# Side-chain replacements in a minibinder against a Rieske domain

Target, a Rieske (2Fe-2S) iron-sulfur domain protein from Methanosarcinales: MDIKGVQVISAGSWVYVMDEKDLKEESPVSVSVNRTSIMLVKKSGKIYAVSNKCAHMECPLSRGTLDGYTIKCPCHDWIFDIRTGEFLVAKEIKIPVFRCMVSNQKIMIDMEGVKL

Starting binder, 94 residues: GPSREKLEEFERLIREFARAVRIYREMREHFTPEERRKVRLVKRNARVLRDEYRRGRRAGRLSSAELDMLIRQERALLRSLRRAIRKVRRRAAQ

The two are predicted to dock like this:
Amino acid sequence: MDIKGVQVISAGSWVYVMDEKDLKEESPVSVSVNRTSIMLVKKSGKIYAVSNKCAHMECPLSRGTLDGYTIKCPCHDWIFDIRTGEFLVAKEIKIPVFRCMVSNQKIMIDMEGVKL
Amino acid sequence: GPSREKLEEFERLIREFARAVRIYREMREHFTPEERRKVRLVKRNARVLRDEYRRGRRAGRLSSAELDMLIRQERALLRSLRRAIRKVRRRAAQ
């Protein structure tokens, strides 16, 4: 049980980040969880969570352009699939992808596998 | 600082990439518009890596970690370009 009421719904590695109603369709937002910048995207009612840091220069992907299931970095046009984290032109380069779920209208992100 | 071995590896990758670009140019008309668009992205990304390398070398500020990143990324871009060329070569030879 967390000592802070706002974070009372942390279960193991799952951390509350924002209310589902506040995430608009196809409008990327960034959130910070344990000093990790994460981009959230709602598309067709499903929520995707990936690192907000472009693999190239760590530019914030949430400020880029969403087209279908790809996000184009605003700095140097590196394009990533939000479902897999893969760099479009060279899939061996990936950004972290996070499991997420909605519990009681709250978006929860699984921080397991996030290393220090 | 970065090892001489790693510096030489990145510079080798730059030369191999330039060679692959020359092959692409000779075959450009055999690439579809979509294939050419992907190659443009690969070339643009590789140019950025080369410029970062050159600036870091000129300034004496290229760290080992930065060089590891540049090597990994340049190698992936080179592989992507070579795969595209091989695909088109097979198509053009039929």
């Amino acid at each position: 049980m967390d000592i802070k009421g706002v974070q009372v719904i942390s279960a193991g590695s799952w951390v509350y980040v924002m209310d589902e109603k506040d995430l608009k369709e196809e409008s990327p937002v960034s959130v910070s969880v344990n000093r990790t910048s994460i981009m959230l995207v709602k598309k067709s009612g499903k929520i995707y969570a990936v690192s907000n840091k472009c693999a190239h220069m760590e530019c914030p992907l949430s400020r880029g352009t969403l087209d279908g299931y790809t996000i184009k970095c605003p700095c140097h046009d590196w394009i990533f699939d939000i479902r897999t984290g893969e760099f479009l032109v060279a899939k061996e380069i990936k950004i972290p992808v996070f499991r997420c779920m909605v519990s009681n209208q709250k978006i929860m992100i699984d921080m397991e596998g996030v290393k220090l | 600082g970065p090892s001489r071995e790693k510096l030489e590896e990145f510079e080798r990758l730059i030369r191999e990439f330039a060679r692959a670009v020359r092959i692409y140019r000779e075959m450009r008309e055999h690439f579809t518009p979509e294939e050419r668009r992907k190659v443009r992205l690969v070339k643009r990304n590789a140019r950025v890596l080369r410029d970062e390398y050159r600036r870091g070398r000129r300034a004496g500020r290229l760290s080992s970690a930065e060089l590891d990143m540049l090597i990994r990324q340049e190698r992936a871009l080179l592989r992507s370009l070579r795969r595209a060329i091989r695909k088109v070569r097979r198509r053009a030879a039929q």

The target site comprised strand residues D77–I79 and loop residues A55–E58, H76 and F87–I93. All structures were modeled, and every effect on binding is a prediction, not a measurement. Each mutant was compared with its parent, the best design up to that point.

## 1. Q73->L

Q73->L appeared highly favorable to predicted binding. The starting binder had no reliable docking position, whereas L73, on helix 3, packed against target H56, W78 and I93. Leucine probably suited these rings and the aliphatic side chain better than a polar amide did. The mutant became the parent.

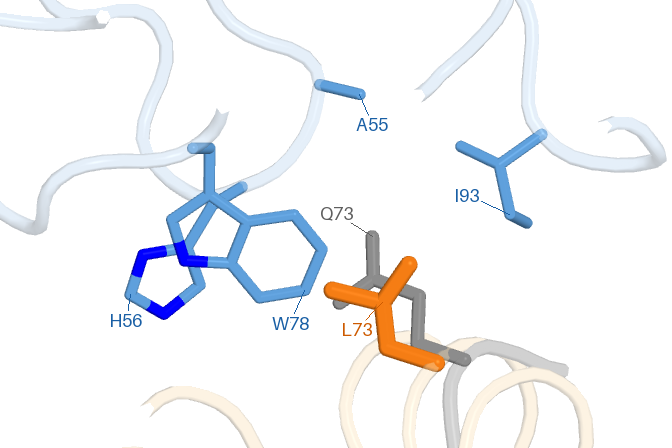
Q73->L with target A55, H56, W78 and I93; close-ups show old side chains in gray, new ones in orange and target residues in blue. Throughout, dashed lines are the polar contacts of just the one model drawn; the text follows the consensus of the predictions, so the two can differ.

## 2. N45->H

With N45->H, the modeled interaction was favored, and the replacement was kept. On helix 2, asparagine had rested against target W78. Histidine retained that contact, hydrogen-bonded to W78 and reached target F87. Its ring plausibly fitted this aromatic patch, although binder A76 and L77 lost contact with target E92 and F87, respectively.

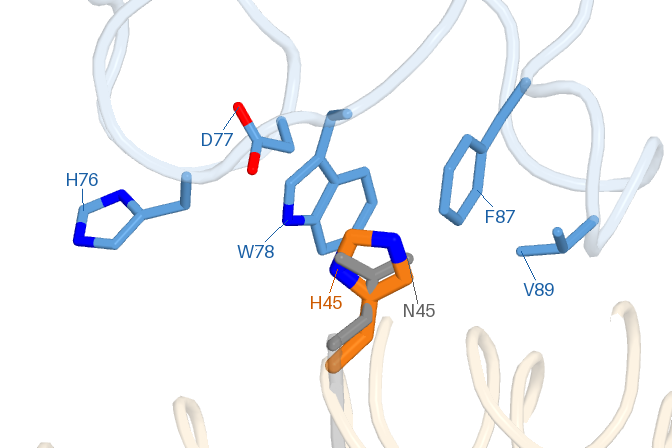
N45->H with target W78, F87 and V89.

## 3. R44->H + E52->K

The prediction for R44->H + E52->K was a large setback, with no dependable pose. In the parent's helix 2, R44 formed a salt bridge with target D77, while E52 hydrogen-bonded to and packed against target H56. Losing either the arginine's charge or the glutamate's hydrogen-bond acceptor could have been responsible.

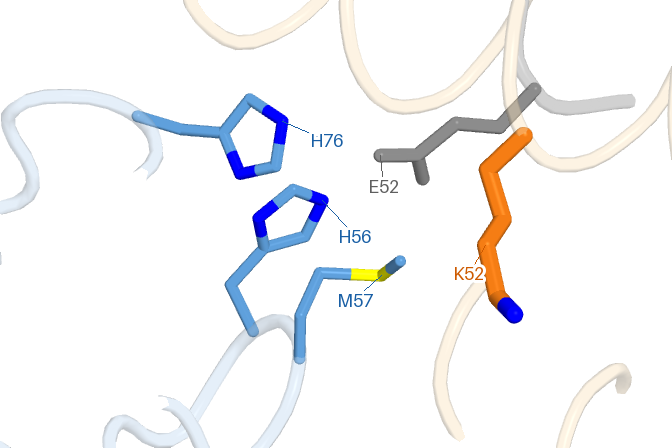
E52->K with target H56, M57 and H76.

## 4. L41->E + V48->G + R86->A

L41->E + V48->G + R86->A seemed unfavorable to computed binding. Leucine had packed against target V89, which the charged glutamate only grazed. Glycine gave up valine's contact with target H76, and binder position 86 stayed off the interface. Binder H45 and M69 gained contacts, but K38 left target V89 and the R44 salt bridge broke. Poorer nonpolar packing along helix 2 may have contributed.

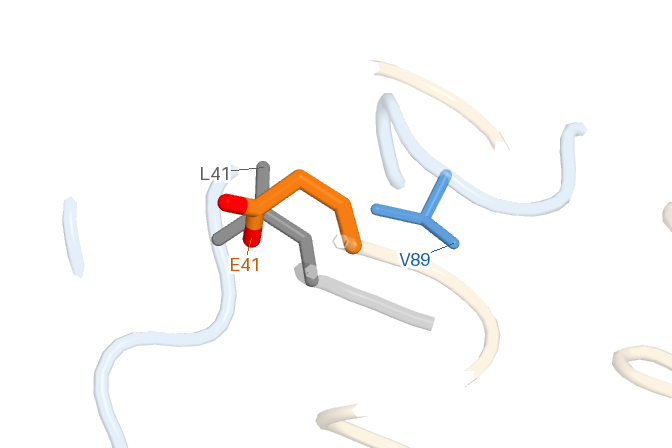
L41->E with target V89.

## 5. L41->I + L49->F + S80->R

Under L41->I + L49->F + S80->R, the predicted interaction was strongly disfavored and docking became uncertain. Binder L41 had packed on target V89, and L49 had brushed target H56. S80, on helix 3, had hydrogen-bonded to the target's V89 backbone and lain against A90. Arginine may have been too long for that close approach, but its effect was not isolated.

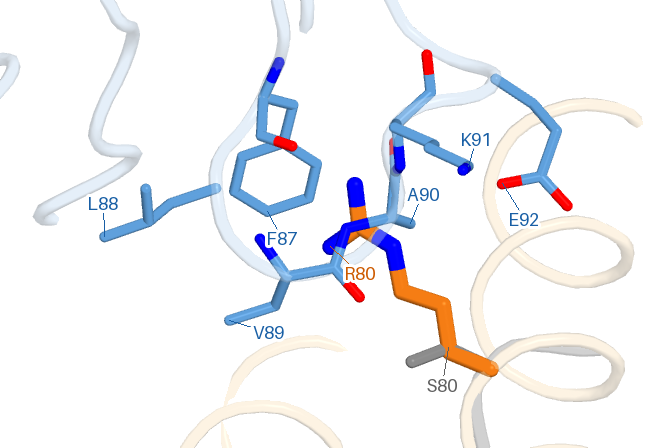
S80->R laid onto the parent's pose, with target V89, A90 and E92.

## 6. V42->A + E52->K

V42->A + E52->K amounted to a major predicted setback, leaving no reliable pose. Alanine shortened a side chain that had packed against target V89. Lysine again replaced the acceptor facing target H56, making it a suspect shared with mutant 3.

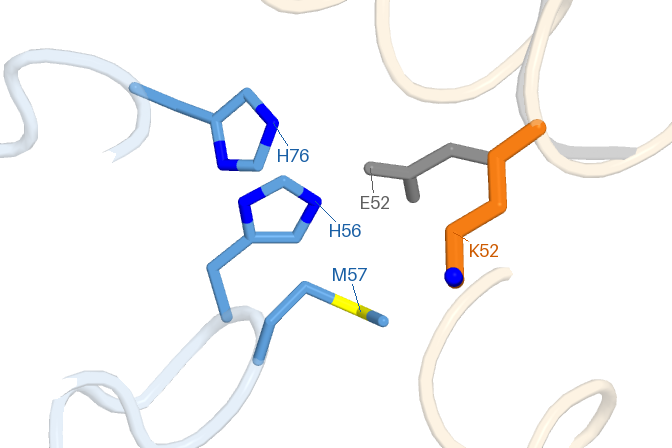
E52->K laid onto the parent's pose, with target H56, M57 and H76.

## 7. E52->V + A76->K

In the model, E52->V + A76->K was very unfavorable to binding and could not be placed with confidence. Valine could not reproduce glutamate's hydrogen bond to target H56. Lysine put a long, charged chain where a methyl group on helix 3 had met target I93. Either might have disrupted the fit.

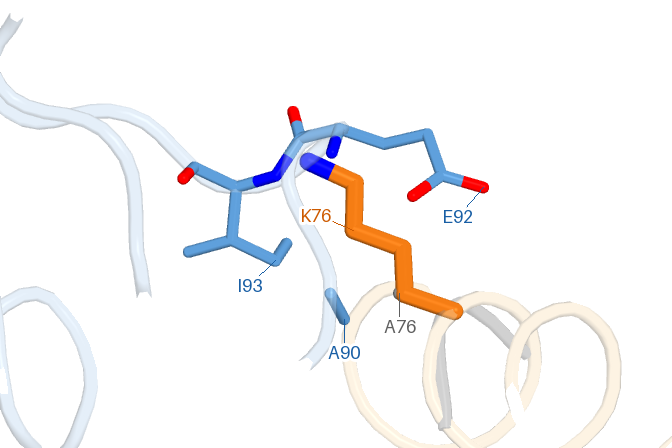
A76->K laid onto the parent's pose, with target A90, E92 and I93.

## 8. Y53->F + M69->K

With Y53->F + M69->K, the computed interaction was strongly favored, and both were carried forward. Binder position 53 made no lasting target contact before or after. On helix 3, methionine had skimmed target A55, H56 and M57, whereas lysine hydrogen-bonded to the H56 backbone. That bond was a plausible benefit, though neither replacement was tested alone. Binder H45 lost its hydrogen bond to target W78.

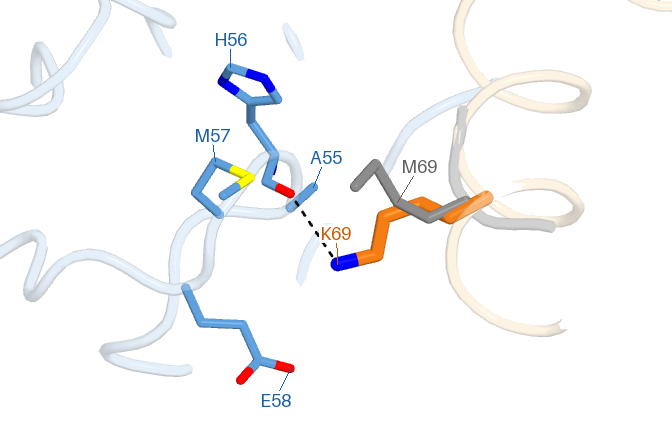
M69->K with target A55, H56 and M57.

## 9. E52->R + K69->R

The modeled result for E52->R + K69->R was a severe setback. Binder position 52 traded its hydrogen bond and packing with target H56 for contact with M57. Binder position 69 exchanged its H56 backbone bond for a salt bridge with target E58. The new contacts apparently did not compensate for releasing H56.

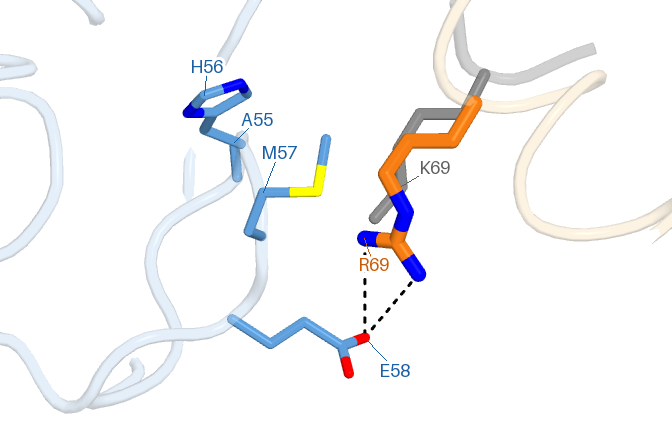
K69->R with target H56, M57 and E58.

## 10. K38->P + E52->M + K69->E

K38->P + E52->M + K69->E looked highly unfavorable to predicted binding, and no trustworthy pose emerged. Proline, which tends to disturb helices, replaced a helix 2 lysine lying against target V89. Methionine lacked E52's carboxylate and glutamate lacked K69's donor group, so both hydrogen bonds to target H56 were probably forfeited.

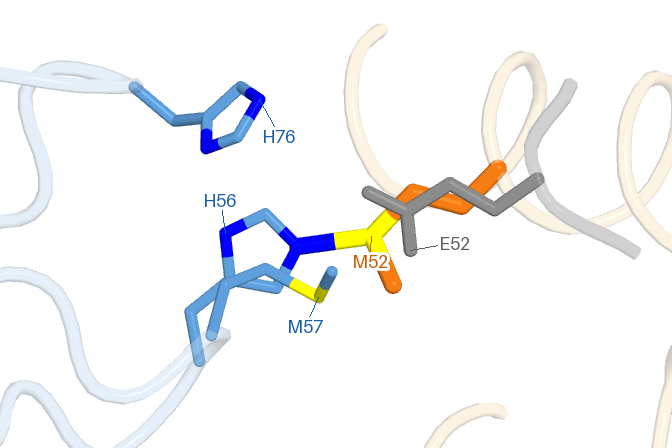
E52->M with target H56, M57 and H76.

## 11. V48->L

Under V48->L, the interaction was expected to be strongly disfavored. Valine, on helix 2, had only brushed target H56 and H76 in this parent. Leucine packed against H76, and binder H45 regained its hydrogen bond to target W78. These contacts did not explain the decline.

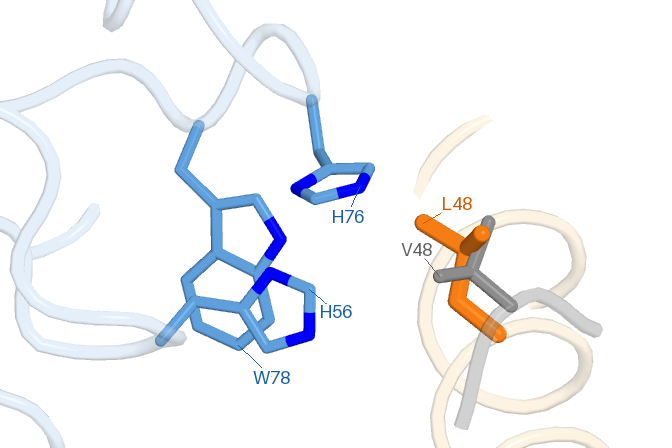
V48->L with target H56, H76 and W78.

## 12. E52->D

E52->D was a predicted setback. Aspartate preserved the charge and the hydrogen bond to target H56, but both it and binder L73 ceased to pack against that residue. The bond from binder H45 to target W78 returned. This single replacement suggested that glutamate's extra methylene mattered to the fit around H56.

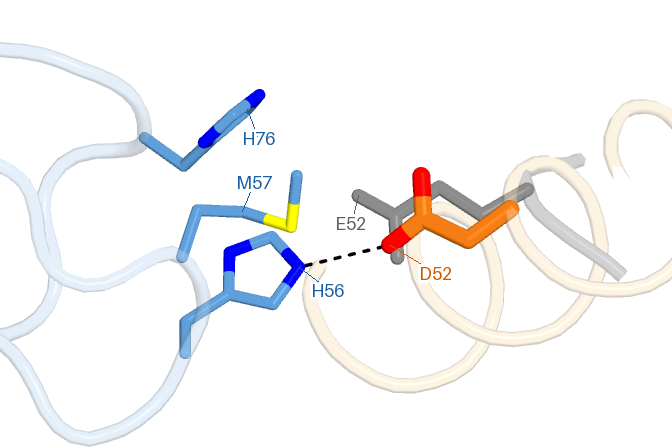
E52->D with target H56, M57 and H76.

## 13. V42->A + R72->F + L77->I

V42->A + R72->F + L77->I appeared favorable to modeled binding, and all three entered the parent. On helix 3, phenylalanine packed against target I93, which arginine had scarcely reached. Isoleucine contacted target F87 and V89, where leucine had met F87, while alanine on helix 2 largely withdrew from V89. Binder K69 added a backbone bond to target A55 and packing against H56. Broader nonpolar coverage may have helped, but individual contributions were unresolved.

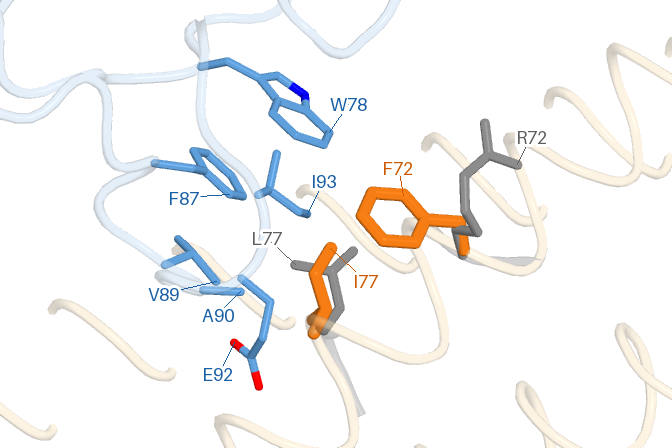
L77->I + R72->F with target F87, V89 and I93.

## 14. E8->R + V48->R + D51->R

With E8->R + V48->R + D51->R, the predicted interaction was essentially unaffected, and the parent was retained. Binder positions 8 (helix 1) and 51 (helix 2) remained without steady target contacts. R48 packed against target H56 and H76, which valine had grazed, and binder H45 again hydrogen-bonded to target W78, without evident benefit.

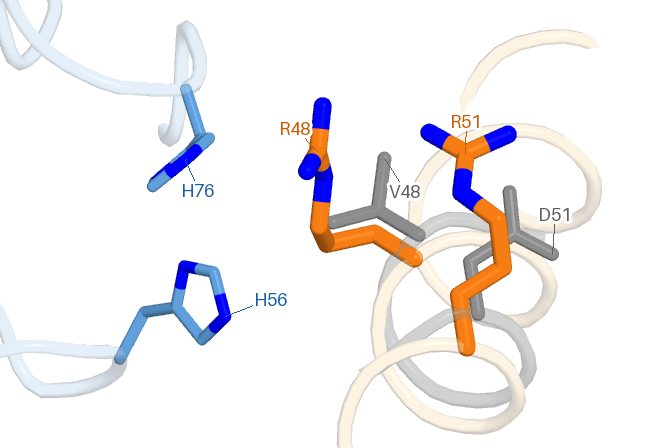
V48->R + D51->R with target H56 and H76.

## 15. V48->R

V48->R alone was computed to be a neutral change and was not adopted. Arginine again lay against target H56 and H76. Its acceptance argued against size alone as leucine's problem in mutant 11, although the parents differed.

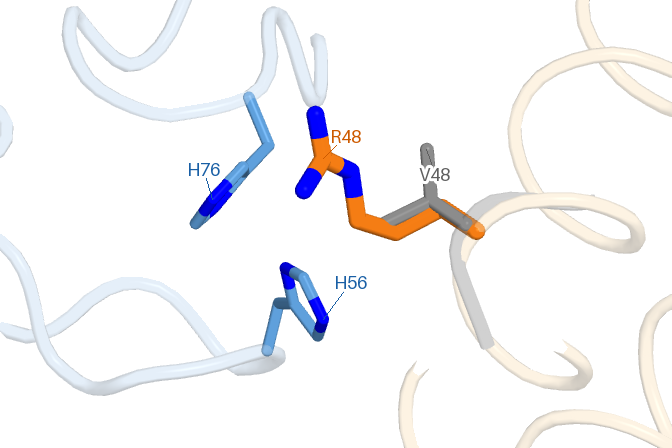
V48->R with target H56 and H76.

## 16. K38->F + L73->T + I77->L

K38->F + L73->T + I77->L seemed very unfavorable to computed binding. Phenylalanine packed on target V89, which lysine now only skimmed. However, the smaller, polar threonine kept target W78 and I93 but lost H56, and leucine at 77 merely brushed target F87, V89 and A90. Looser packing by helix 3 was a likely cause.

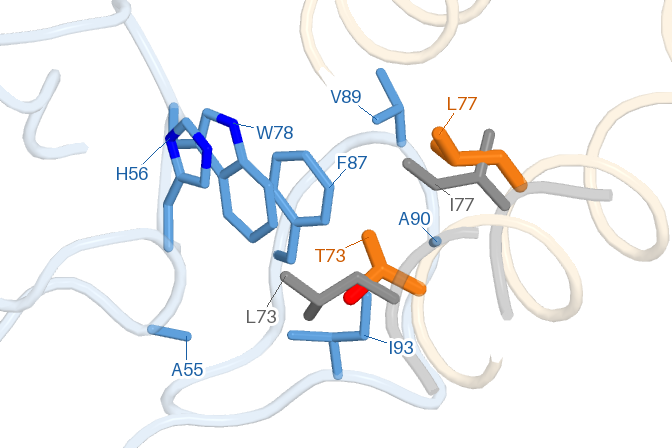
L73->T + I77->L with target H56, W78, F87, V89 and I93.

## 17. K38->L + H45->K + E52->K

Under K38->L + H45->K + E52->K, the modeled interaction was heavily disfavored, with no credible pose. Binder K38 had been peripheral, near target L88 and V89. The new lysines removed the ring resting on target W78 and F87 and the carboxylate bonded to target H56, either of which could have mattered.

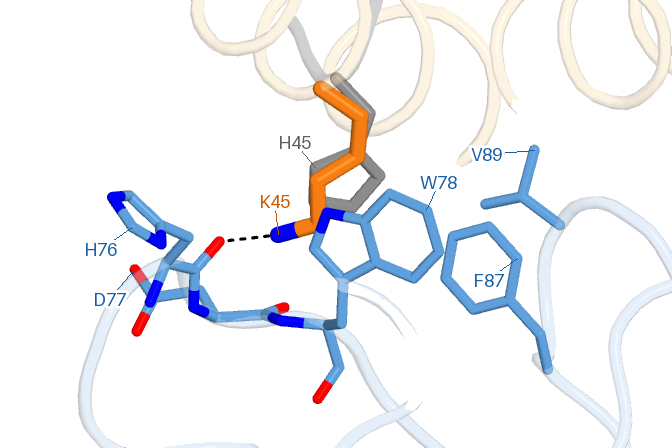
H45->K with target W78, F87 and V89.

## Final design and interface preferences

Mutant 13 was best overall, with a confidently modeled interface and far better predicted binding than the start. It carried V42->A + N45->H + Y53->F + M69->K + R72->F + Q73->L + L77->I.

Final sequence: GPSREKLEEFERLIREFARAVRIYREMREHFTPEERRKVRLAKRHARVLRDEFRRGRRAGRLSSAELDKLIFLERAILRSLRRAIRKVRRRAAQ

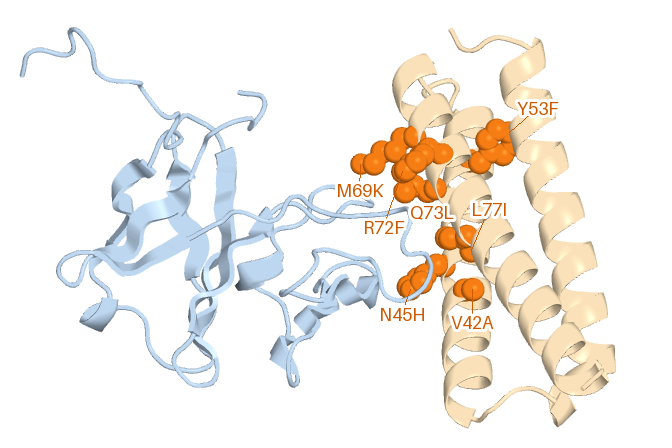
The final complex, with the target pale blue, the binder pale orange and side chains differing from the start as orange spheres.

The predictions favored a nonpolar binder face: L73 against target H56, W78 and I93; F72 and the small A76 against I93; I77 against F87 and V89; and L41 against V89. Binder H45 supplied a ring for target W78 and F87, while its hydrogen bond appeared dispensable.

Polar contacts completed the modeled interface. Binder E52 hydrogen-bonded to target H56, K69 to the A55 and H56 backbone, and S80 to the V89 backbone, while binder R83 formed a salt bridge with target E92.

The predictions argued against leucine at binder position 48 and against replacing E52. Every mutant lacking that glutamate fared worse, although only aspartate was tested alone. Evidence against long, charged residues at 76 and 80, or threonine at 73, came only from combined replacements.